# Editing a nanobody against D-fructose-6-phosphate amidotransferase

This site posed a problem of mixed chemistry: a largely helical surface where acidic side chains lay beside small hydrophobic patches. A binder had to cover the nonpolar parts without stranding the nearby charges away from water. The target was a D-fructose-6-phosphate amidotransferase from an Alphaproteobacteria bacterium, possibly a single domain of it, and the binder was a 112-residue nanobody (VHH). All structures and binding outcomes here came from computational prediction, not from measurement.

Target sequence: MTVYVIANINVHDAEGYKEYSASVWRTIADHGGWYVGRAGAVGDAEIVEGNFQPGRFVILAFESREAAHTWYNSDEYQAAAAIRKAHSDGDVFIIDEVPAGNAPTREWGDWR

Starting nanobody: EVQLVESGGGLVQAGGSLRLSCVASGITSGLTLMAWYRQPPGNERDWVATITKKYTAYADSVKGRFTVSRDNAKNTLYLQMNSLEPEDTATYYCWDVLNKIWGQGTLVTVSS

Structure prediction before any mutation:
Amino acid sequence: MTVYVIANINVHDAEGYKEYSASVWRTIADHGGWYVGRAGAVGDAEIVEGNFQPGRFVILAFESREAAHTWYNSDEYQAAAAIRKAHSDGDVFIIDEVPAGNAPTREWGDWR
Amino acid sequence: EVQLVESGGGLVQAGGSLRLSCVASGITSGLTLMAWYRQPPGNERDWVATITKKYTAYADSVKGRFTVSRDNAKNTLYLQMNSLEPEDTATYYCWDVLNKIWGQGTLVTVSS
Repeated sequence: MTVYVIANINVHDAEGYKEYSASVWRTIADHGGWYVGRAGAVGDAEIVEGNFQPGRFVILAFESREAAHTWYNSDEYQAAAAIRKAHSDGDVFIIDEVPAGNAPTREWGDWR
Repeated sequence: EVQLVESGGGLVQAGGSLRLSCVASGITSGLTLMAWYRQPPGNERDWVATITKKYTAYADSVKGRFTVSRDNAKNTLYLQMNSLEPEDTATYYCWDVLNKIWGQGTLVTVSS
């Protein structure tokens, strides 16, 4: 099942982060991942309500939790991520897509 | 074909210093994200440092003691190792991260 890798990164050094981001997309693609959504700079996210202030916000997808873990723990990603961790702070976490049959479809009649 | 060759390893007493070199030969256009790894005897490879065009990051265990640098005119990556301790004993490898090219390694032995 598809999983989503979600990152919210507070960038301390834009040039250091830029060098990281220029290399990391290749690591994602090599492991079968793709971008779902991105607020590429502080302020790009529209705040509709609440006090949370996103920094650089990224939503990736992978075909499985195993693929996401293989990517995240890969030597090539971790070497690139060391630059990110030195020039930023933030959070990275994984959630599942909604399982088939466990939630309403777009057409509610299928679910009830 | 790009090849990476490390040199400068050897036997040194604790508290001593060594400088390792990693010379790239062949096509060098993809050598923008480089790393040093080390493999202690009987253990897995551990990340040591990453260097990009402008920036560096270090494993906590080597911060303040090791410095990575590069000389682009010579296609050479350096690792300056100061205040060496017995736990730094390992085979040291340089790595072209995105092209996934490893050097053959150079052995560093730190005696008590």

Numbering runs sequentially along each chain and follows no antibody scheme. At the start, the nanobody's CDR2 lay against the target's D13, E15, G16, E19, I83 and H87, while CDR3 reached S23, R26, D75, E76 and A79. Each mutant was compared with the template, meaning the best design up to that point.

## T32D

The nanobody's T32, in CDR1, had no consistent contact with the target. An aspartate there was predicted to be tolerated, and the template was unchanged.

D32 made no lasting contact either, which probably explains why the added charge mattered little. Elsewhere, the binder's Y37 gained a hydrogen bond to the backbone of target D75, while its K54 lost a backbone hydrogen bond to target E19.

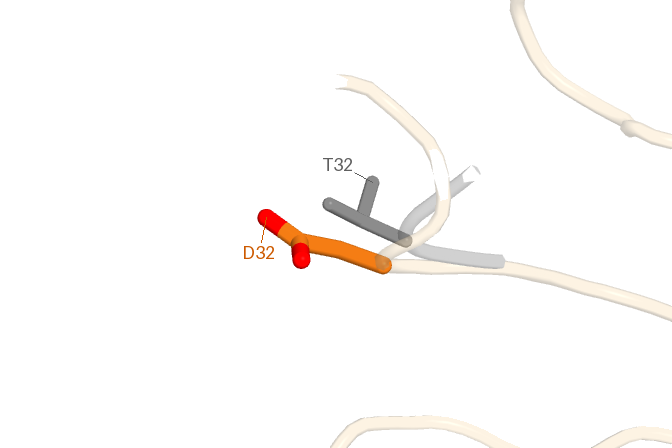
T32D has no target residue close enough to be drawn; close-ups show the old side chain in gray, the new one in orange and target residues in blue. Each close-up shows one of several predicted models, with close polar atoms joined by dashes; the description keeps to bonds found in a majority of the models.

## A35W

A35, also in CDR1, only grazed the target's A79. The change to tryptophan was predicted to be severely damaging and was dropped.

The mutant could not be placed reliably on the target. A large indole probably did not fit where a methyl group had sat, although disruption of the nanobody's own packing was also possible.

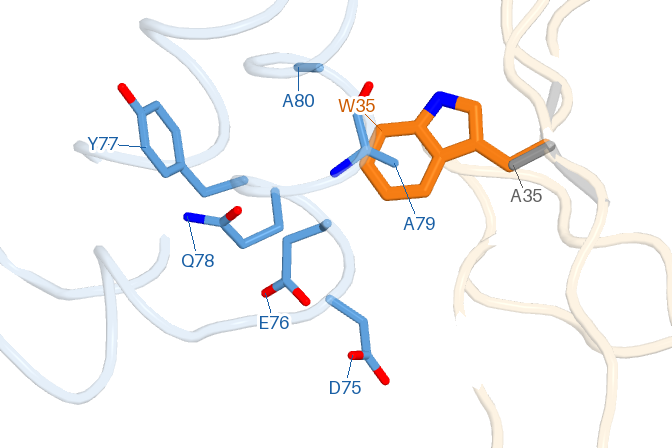
A35W laid onto the template's pose, with target residues D75 through A80.

## V97F

In CDR3, V97 rested against the target's E76 and A79. Phenylalanine was predicted to diminish binding sharply, so valine stayed.

No dependable binding mode emerged. The likely reason was steric: a compact valine could sit close to the helix, whereas a phenyl ring needed more room.

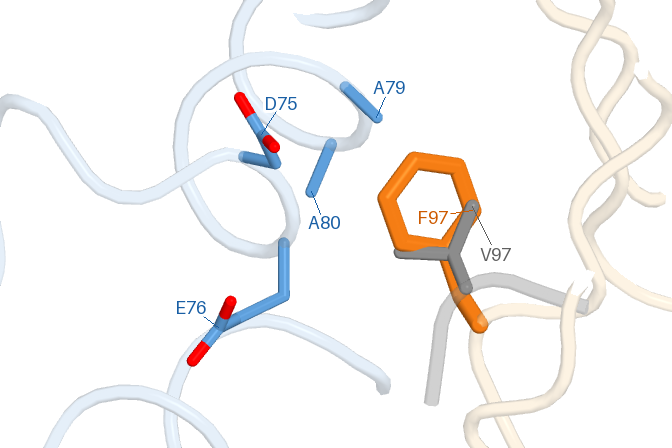
V97F laid onto the template's pose, beside target D75, E76, A79 and A80.

## T52Y and K100H

T52 in CDR2 hydrogen-bonded to the target's E19 and packed against E19 and I83. K100 in CDR3 lay along target E76 and formed a salt bridge with it. Together, the edits were predicted to be tolerated, with no clear gain, and neither was kept.

Y52 packed against target E19, Y20 and I83 and hydrogen-bonded to the backbone of E19 and Y20. H100 still touched E76 but lacked the salt bridge. The binder's K53 gained a salt bridge to E19 and its Y37 bonded to the D75 backbone, while K54 and Y55 lost contacts around E15 and E19. Gains and losses may have cancelled.

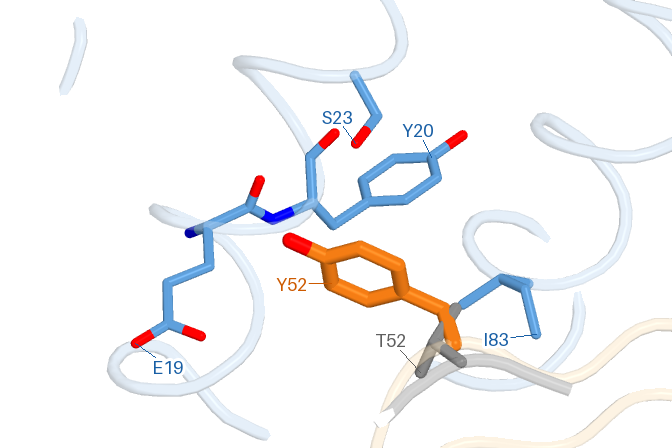
T52Y with target E19, Y20, S23 and I83.

## L98D

L98 in CDR3 packed against the target's S23 and R26, and its backbone hydrogen-bonded to R26. Aspartate was predicted to be highly damaging, and the template stood.

The complex no longer had a credible pose. A carboxylate beside an arginine might look attractive, but leucine probably supplied nonpolar cover for the arginine's aliphatic stem, which a short, charged side chain could not replace.

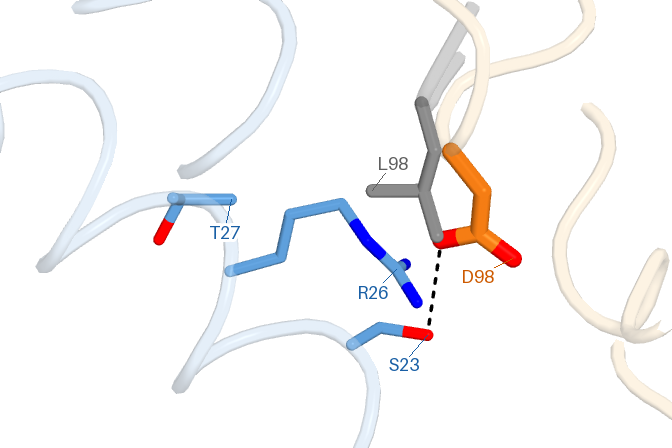
L98D near target S23, R26 and T27.

## L98F and K100N

These edits replaced the binder's L98, which lay on target S23 and R26, and its K100, which paired with target E76. A steep drop in binding was predicted, and both were discarded.

There was no trustworthy pose to inspect. Phenylalanine may have been the wrong shape, and asparagine could not form a salt bridge, but the blame could not be divided between them.

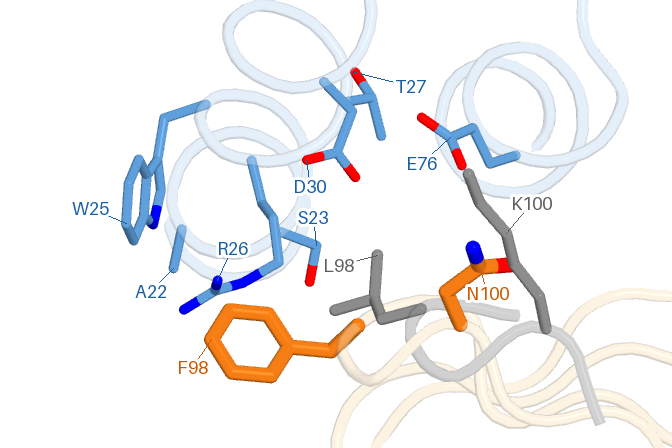
L98F and K100N, with target residues including S23, R26, D30 and E76.

## Y55A and W95L

Y55 in CDR2 spread across the target's D13, E15, G16, E19 and H87, and W95 in CDR3 packed against D75 and E76. This pair of edits was predicted to boost binding, and the mutant became the template.

A55 touched only I83 and H87, and L95 had no persistent target contact. The nanobody's framework engaged more closely: Y37 hydrogen-bonded to the D75 backbone, R45 formed a salt bridge with D75, and W47 packed on A79. The salt bridge from K100 to target E76 was lost. Removing the tryptophan may have let the framework approach, although neither edit was tested alone.

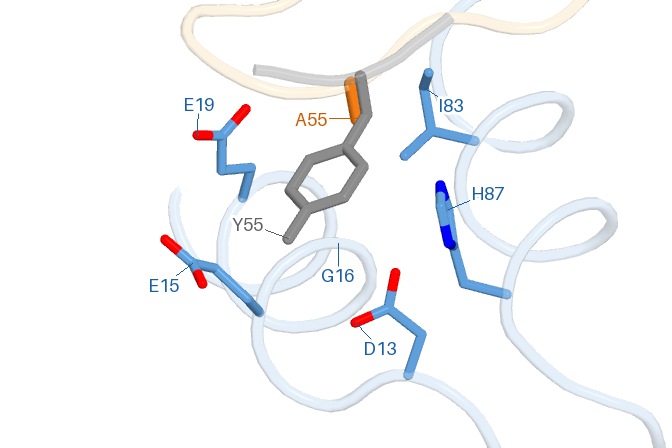
Y55A with target D13, E15, G16, E19, I83 and H87.

## T52L

In the template carrying A55 and L95, T52 still hydrogen-bonded to the target's E19 and touched E19 and I83. Leucine was predicted to diminish binding and was not adopted.

L52 packed against E19, Y20 and I83 but could not supply the hydrogen bond. The binder's K53 traded its backbone hydrogen bond to E19 for packing, and K100 regained its salt bridge, while Y37 and W47 lost packing on target D75 and A79. In this background, the added nonpolar contact apparently did not repay those losses.

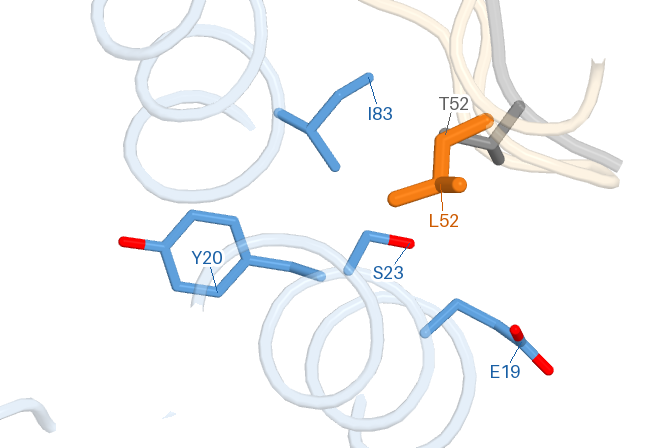
T52L beside target E19, Y20, S23 and I83.

## T52L and A55Y

This mutant replaced T52, with its contacts to target E19 and I83, along with A55, which touched I83 and H87. The combination was predicted to be advantageous and became the template, now carrying L52, Y55 and L95.

L52 packed against E19 and I83. Y55 covered D13, E15, G16, I83 and H87 and hydrogen-bonded to D13 and the G16 backbone. The binder's K53 formed a salt bridge with E19 in place of its backbone hydrogen bond, although R45 lost its bridge to D75.

Since T52L alone had been unfavorable, restoring tyrosine made the difference in the leucine background. Its ring probably suited the flat spot over the target's glycine, with the hydroxyl satisfying polar groups nearby.

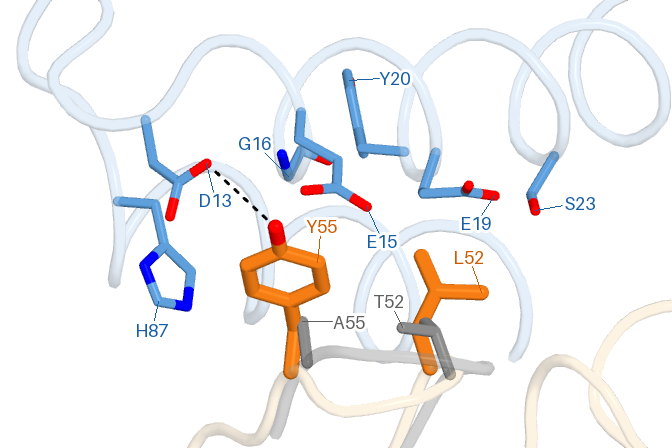
A55Y and T52L with target D13, E15, G16, E19, Y20, S23 and H87.

## K53N

K53 in CDR2 packed against the target's E19 and formed a salt bridge with it. Asparagine was predicted to leave binding about the same, and lysine was retained.

N53 kept the packing and hydrogen-bonded to E19. A neutral donor seemed to serve this glutamate about as well as a positive charge.

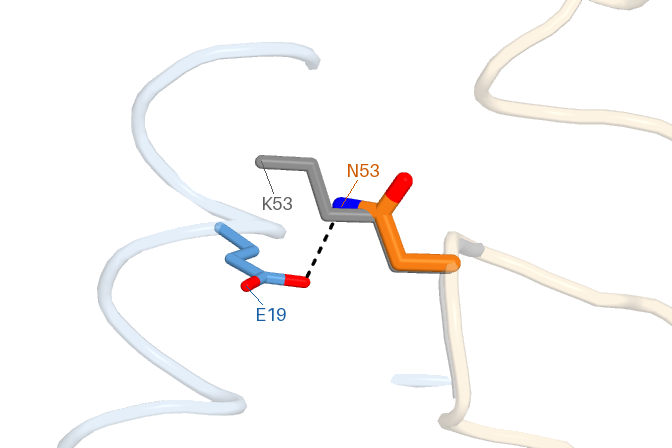
K53N next to target E19.

## Y55H and L98P

The binder's Y55 covered the patch around target G16, hydrogen-bonding to D13 and the G16 backbone, while L98 lay on S23 and R26. The double edit was predicted to be damaging and was set aside.

H55 hydrogen-bonded to D13 and H87 but packed only against G16 and H87. P98 scarcely reached R26. Both positions covered less of the target, and proline may also have constrained CDR3, so either edit could have been responsible.

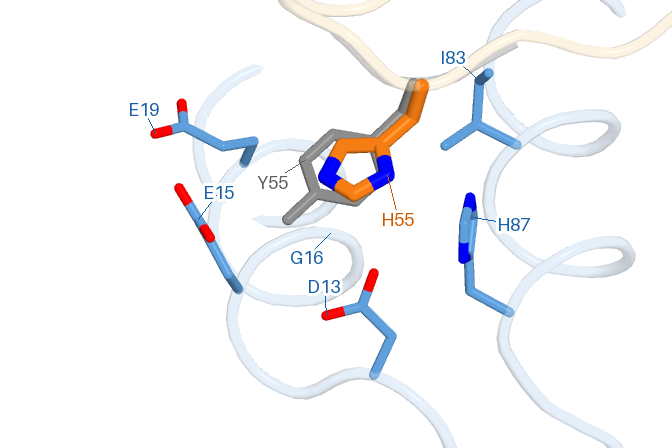
Y55H with target D13, E15, G16, E19, I83 and H87.

## Y55W

This edit changed Y55 alone, at its seat across the target's D13, E15, G16, I83 and H87. The prediction was that tryptophan would be tolerated, and the template kept tyrosine.

W55 preserved that packing and the hydrogen bond to D13, and it also reached E19, but the bond to the G16 backbone was gone. Another large aromatic with a hydrogen-bond donor apparently did much the same job.

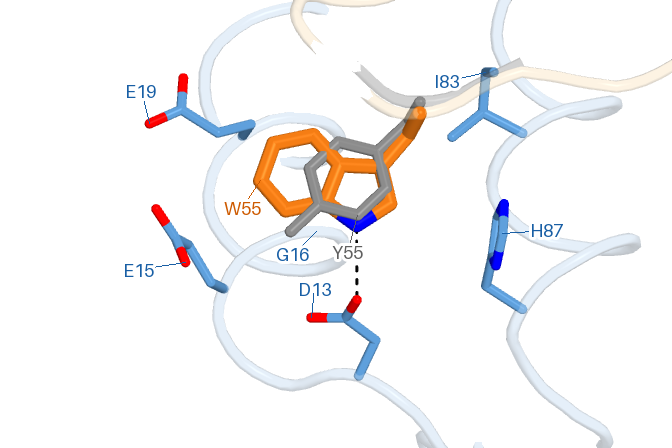
Y55W among target D13, E15, G16, E19, I83 and H87.

## L52Y and L98D

L52 packed against the target's E19 and I83, and L98 against S23 and R26. These edits were predicted to diminish binding drastically and were not carried forward.

No reliable complex was obtained. L98D was the likelier cause, because it had been highly damaging alone in an earlier template, whereas Y52 had been tolerated alongside K100H.

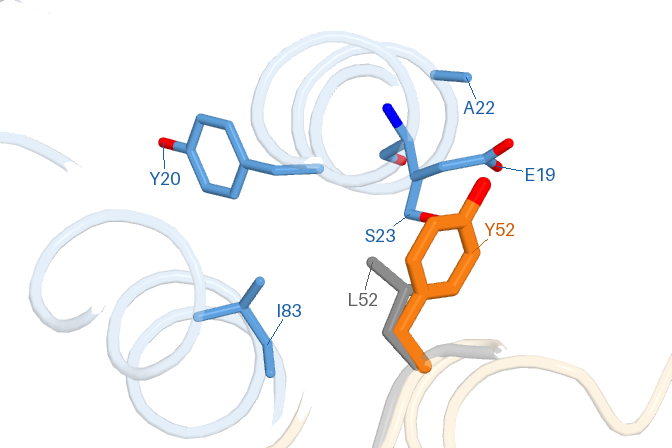
L52Y laid onto the template's pose, with target E19, Y20, A22, S23 and I83.

## L52D

The binder's L52 sat between the target's E19 and I83. Aspartate was predicted to be damaging, so leucine remained.

D52 still touched I83 but placed a negative charge close to E19, and repulsion probably contributed to the loss. The binder's Y55 and N99 also lost hydrogen bonds to the G16 backbone and R26, respectively, although R45 regained its salt bridge to D75.

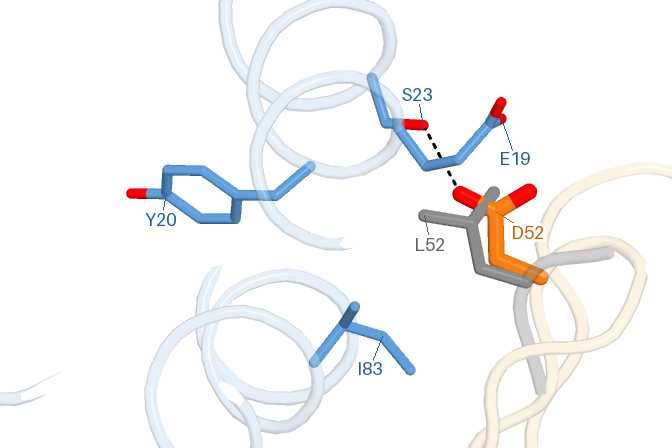
L52D near target E19, Y20, S23 and I83.

## T56V

T56 in CDR2 made only glancing contact with the target's I83, A86 and H87. Valine was predicted to be tolerated, without displacing the template.

V56 just brushed I83, and the binder's L52 picked up packing against target Y20. Exchanging a hydroxyl for a methyl probably mattered little at so peripheral a position.

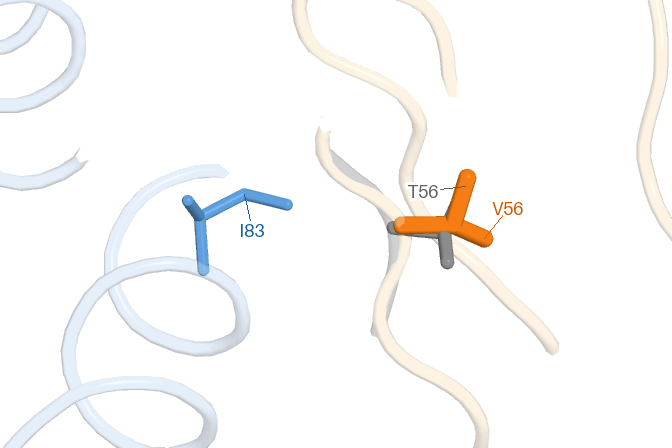
T56V beside target I83.

## Y55P

The template's Y55 combined broad packing around target G16 with hydrogen bonds to D13 and the G16 backbone. Proline was predicted to diminish binding and was rejected.

P55 packed against G16, E19, I83 and H87 but made neither hydrogen bond. The binder's K53 exchanged its salt bridge to E19 for a backbone hydrogen bond, and Y37 and W102 lost contacts with target D75. Lost polar anchoring and a more constrained loop were both plausible causes.

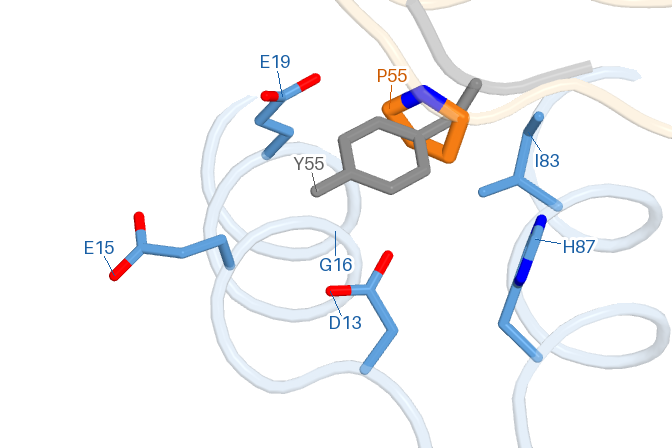
Y55P with target D13, E15, G16, E19, I83 and H87.

## L95N

L95 in CDR3 had no regular contact with the target. Asparagine was predicted to boost binding, and this mutant became the template.

N95 had no regular contact either. The binder's R45 regained its salt bridge to target D75, while W102 stopped packing against that residue. A smaller, polar side chain may have suited the surroundings of this charge pair, but the contacts did not settle the reason.

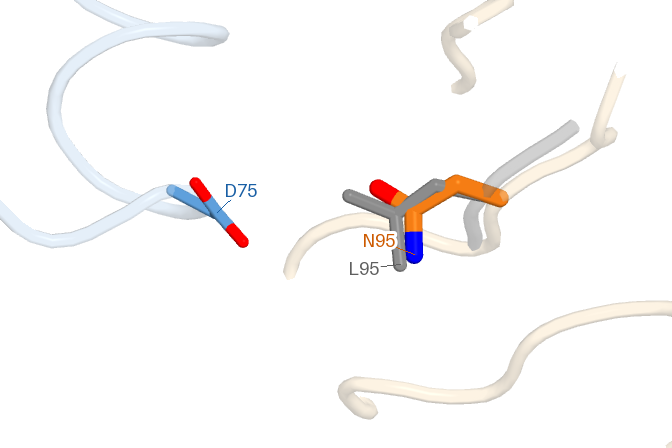
L95N near target D75.

## The resulting design

The L95N mutant was the best design overall, with a confidently modelled interface and far better predicted binding than the starting nanobody. Its net edits were just T52L and W95N, since Y55 had been removed and then restored.

Final nanobody: EVQLVESGGGLVQAGGSLRLSCVASGITSGLTLMAWYRQPPGNERDWVATILKKYTAYADSVKGRFTVSRDNAKNTLYLQMNSLEPEDTATYYCNDVLNKIWGQGTLVTVSS

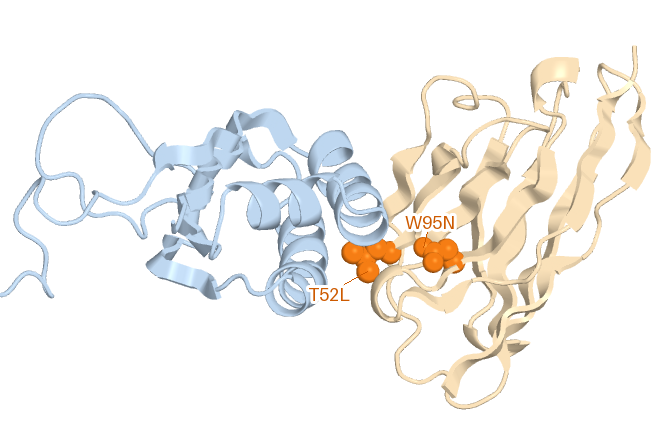
The final complex, with the target in pale blue, the binder in pale orange and the side chains that differ from the start as orange spheres.

## What this target wanted from a binder

In CDR2, the predictions favored a large aromatic donor at binder position 55, tyrosine or tryptophan, lying over target G16 and reaching D13. Leucine at 52 suited target E19 and I83 when Y55 was present, but not beside A55. Position 53 accepted lysine or asparagine as a partner for E19, and K54 paired with target E15.

In CDR3, they favored keeping the compact V97 against target E76 and A79, and L98 against S23 and R26. The binder's N99 hydrogen-bonded to R26 and K100 paired with E76, though that salt bridge appeared dispensable. Position 95 did best with asparagine, in a model where the binder's Y37 and R45 engaged target D75. Its L33, W47, T50 and A57 covered the nonpolar patch of target A79, A80, A82 and I83.

The predictions argued against bulky aromatics at binder positions 35 and 97, aspartate at 52 or 98, and proline at 55. The peripheral positions 32 and 56 tolerated the edits tried but offered no predicted gain.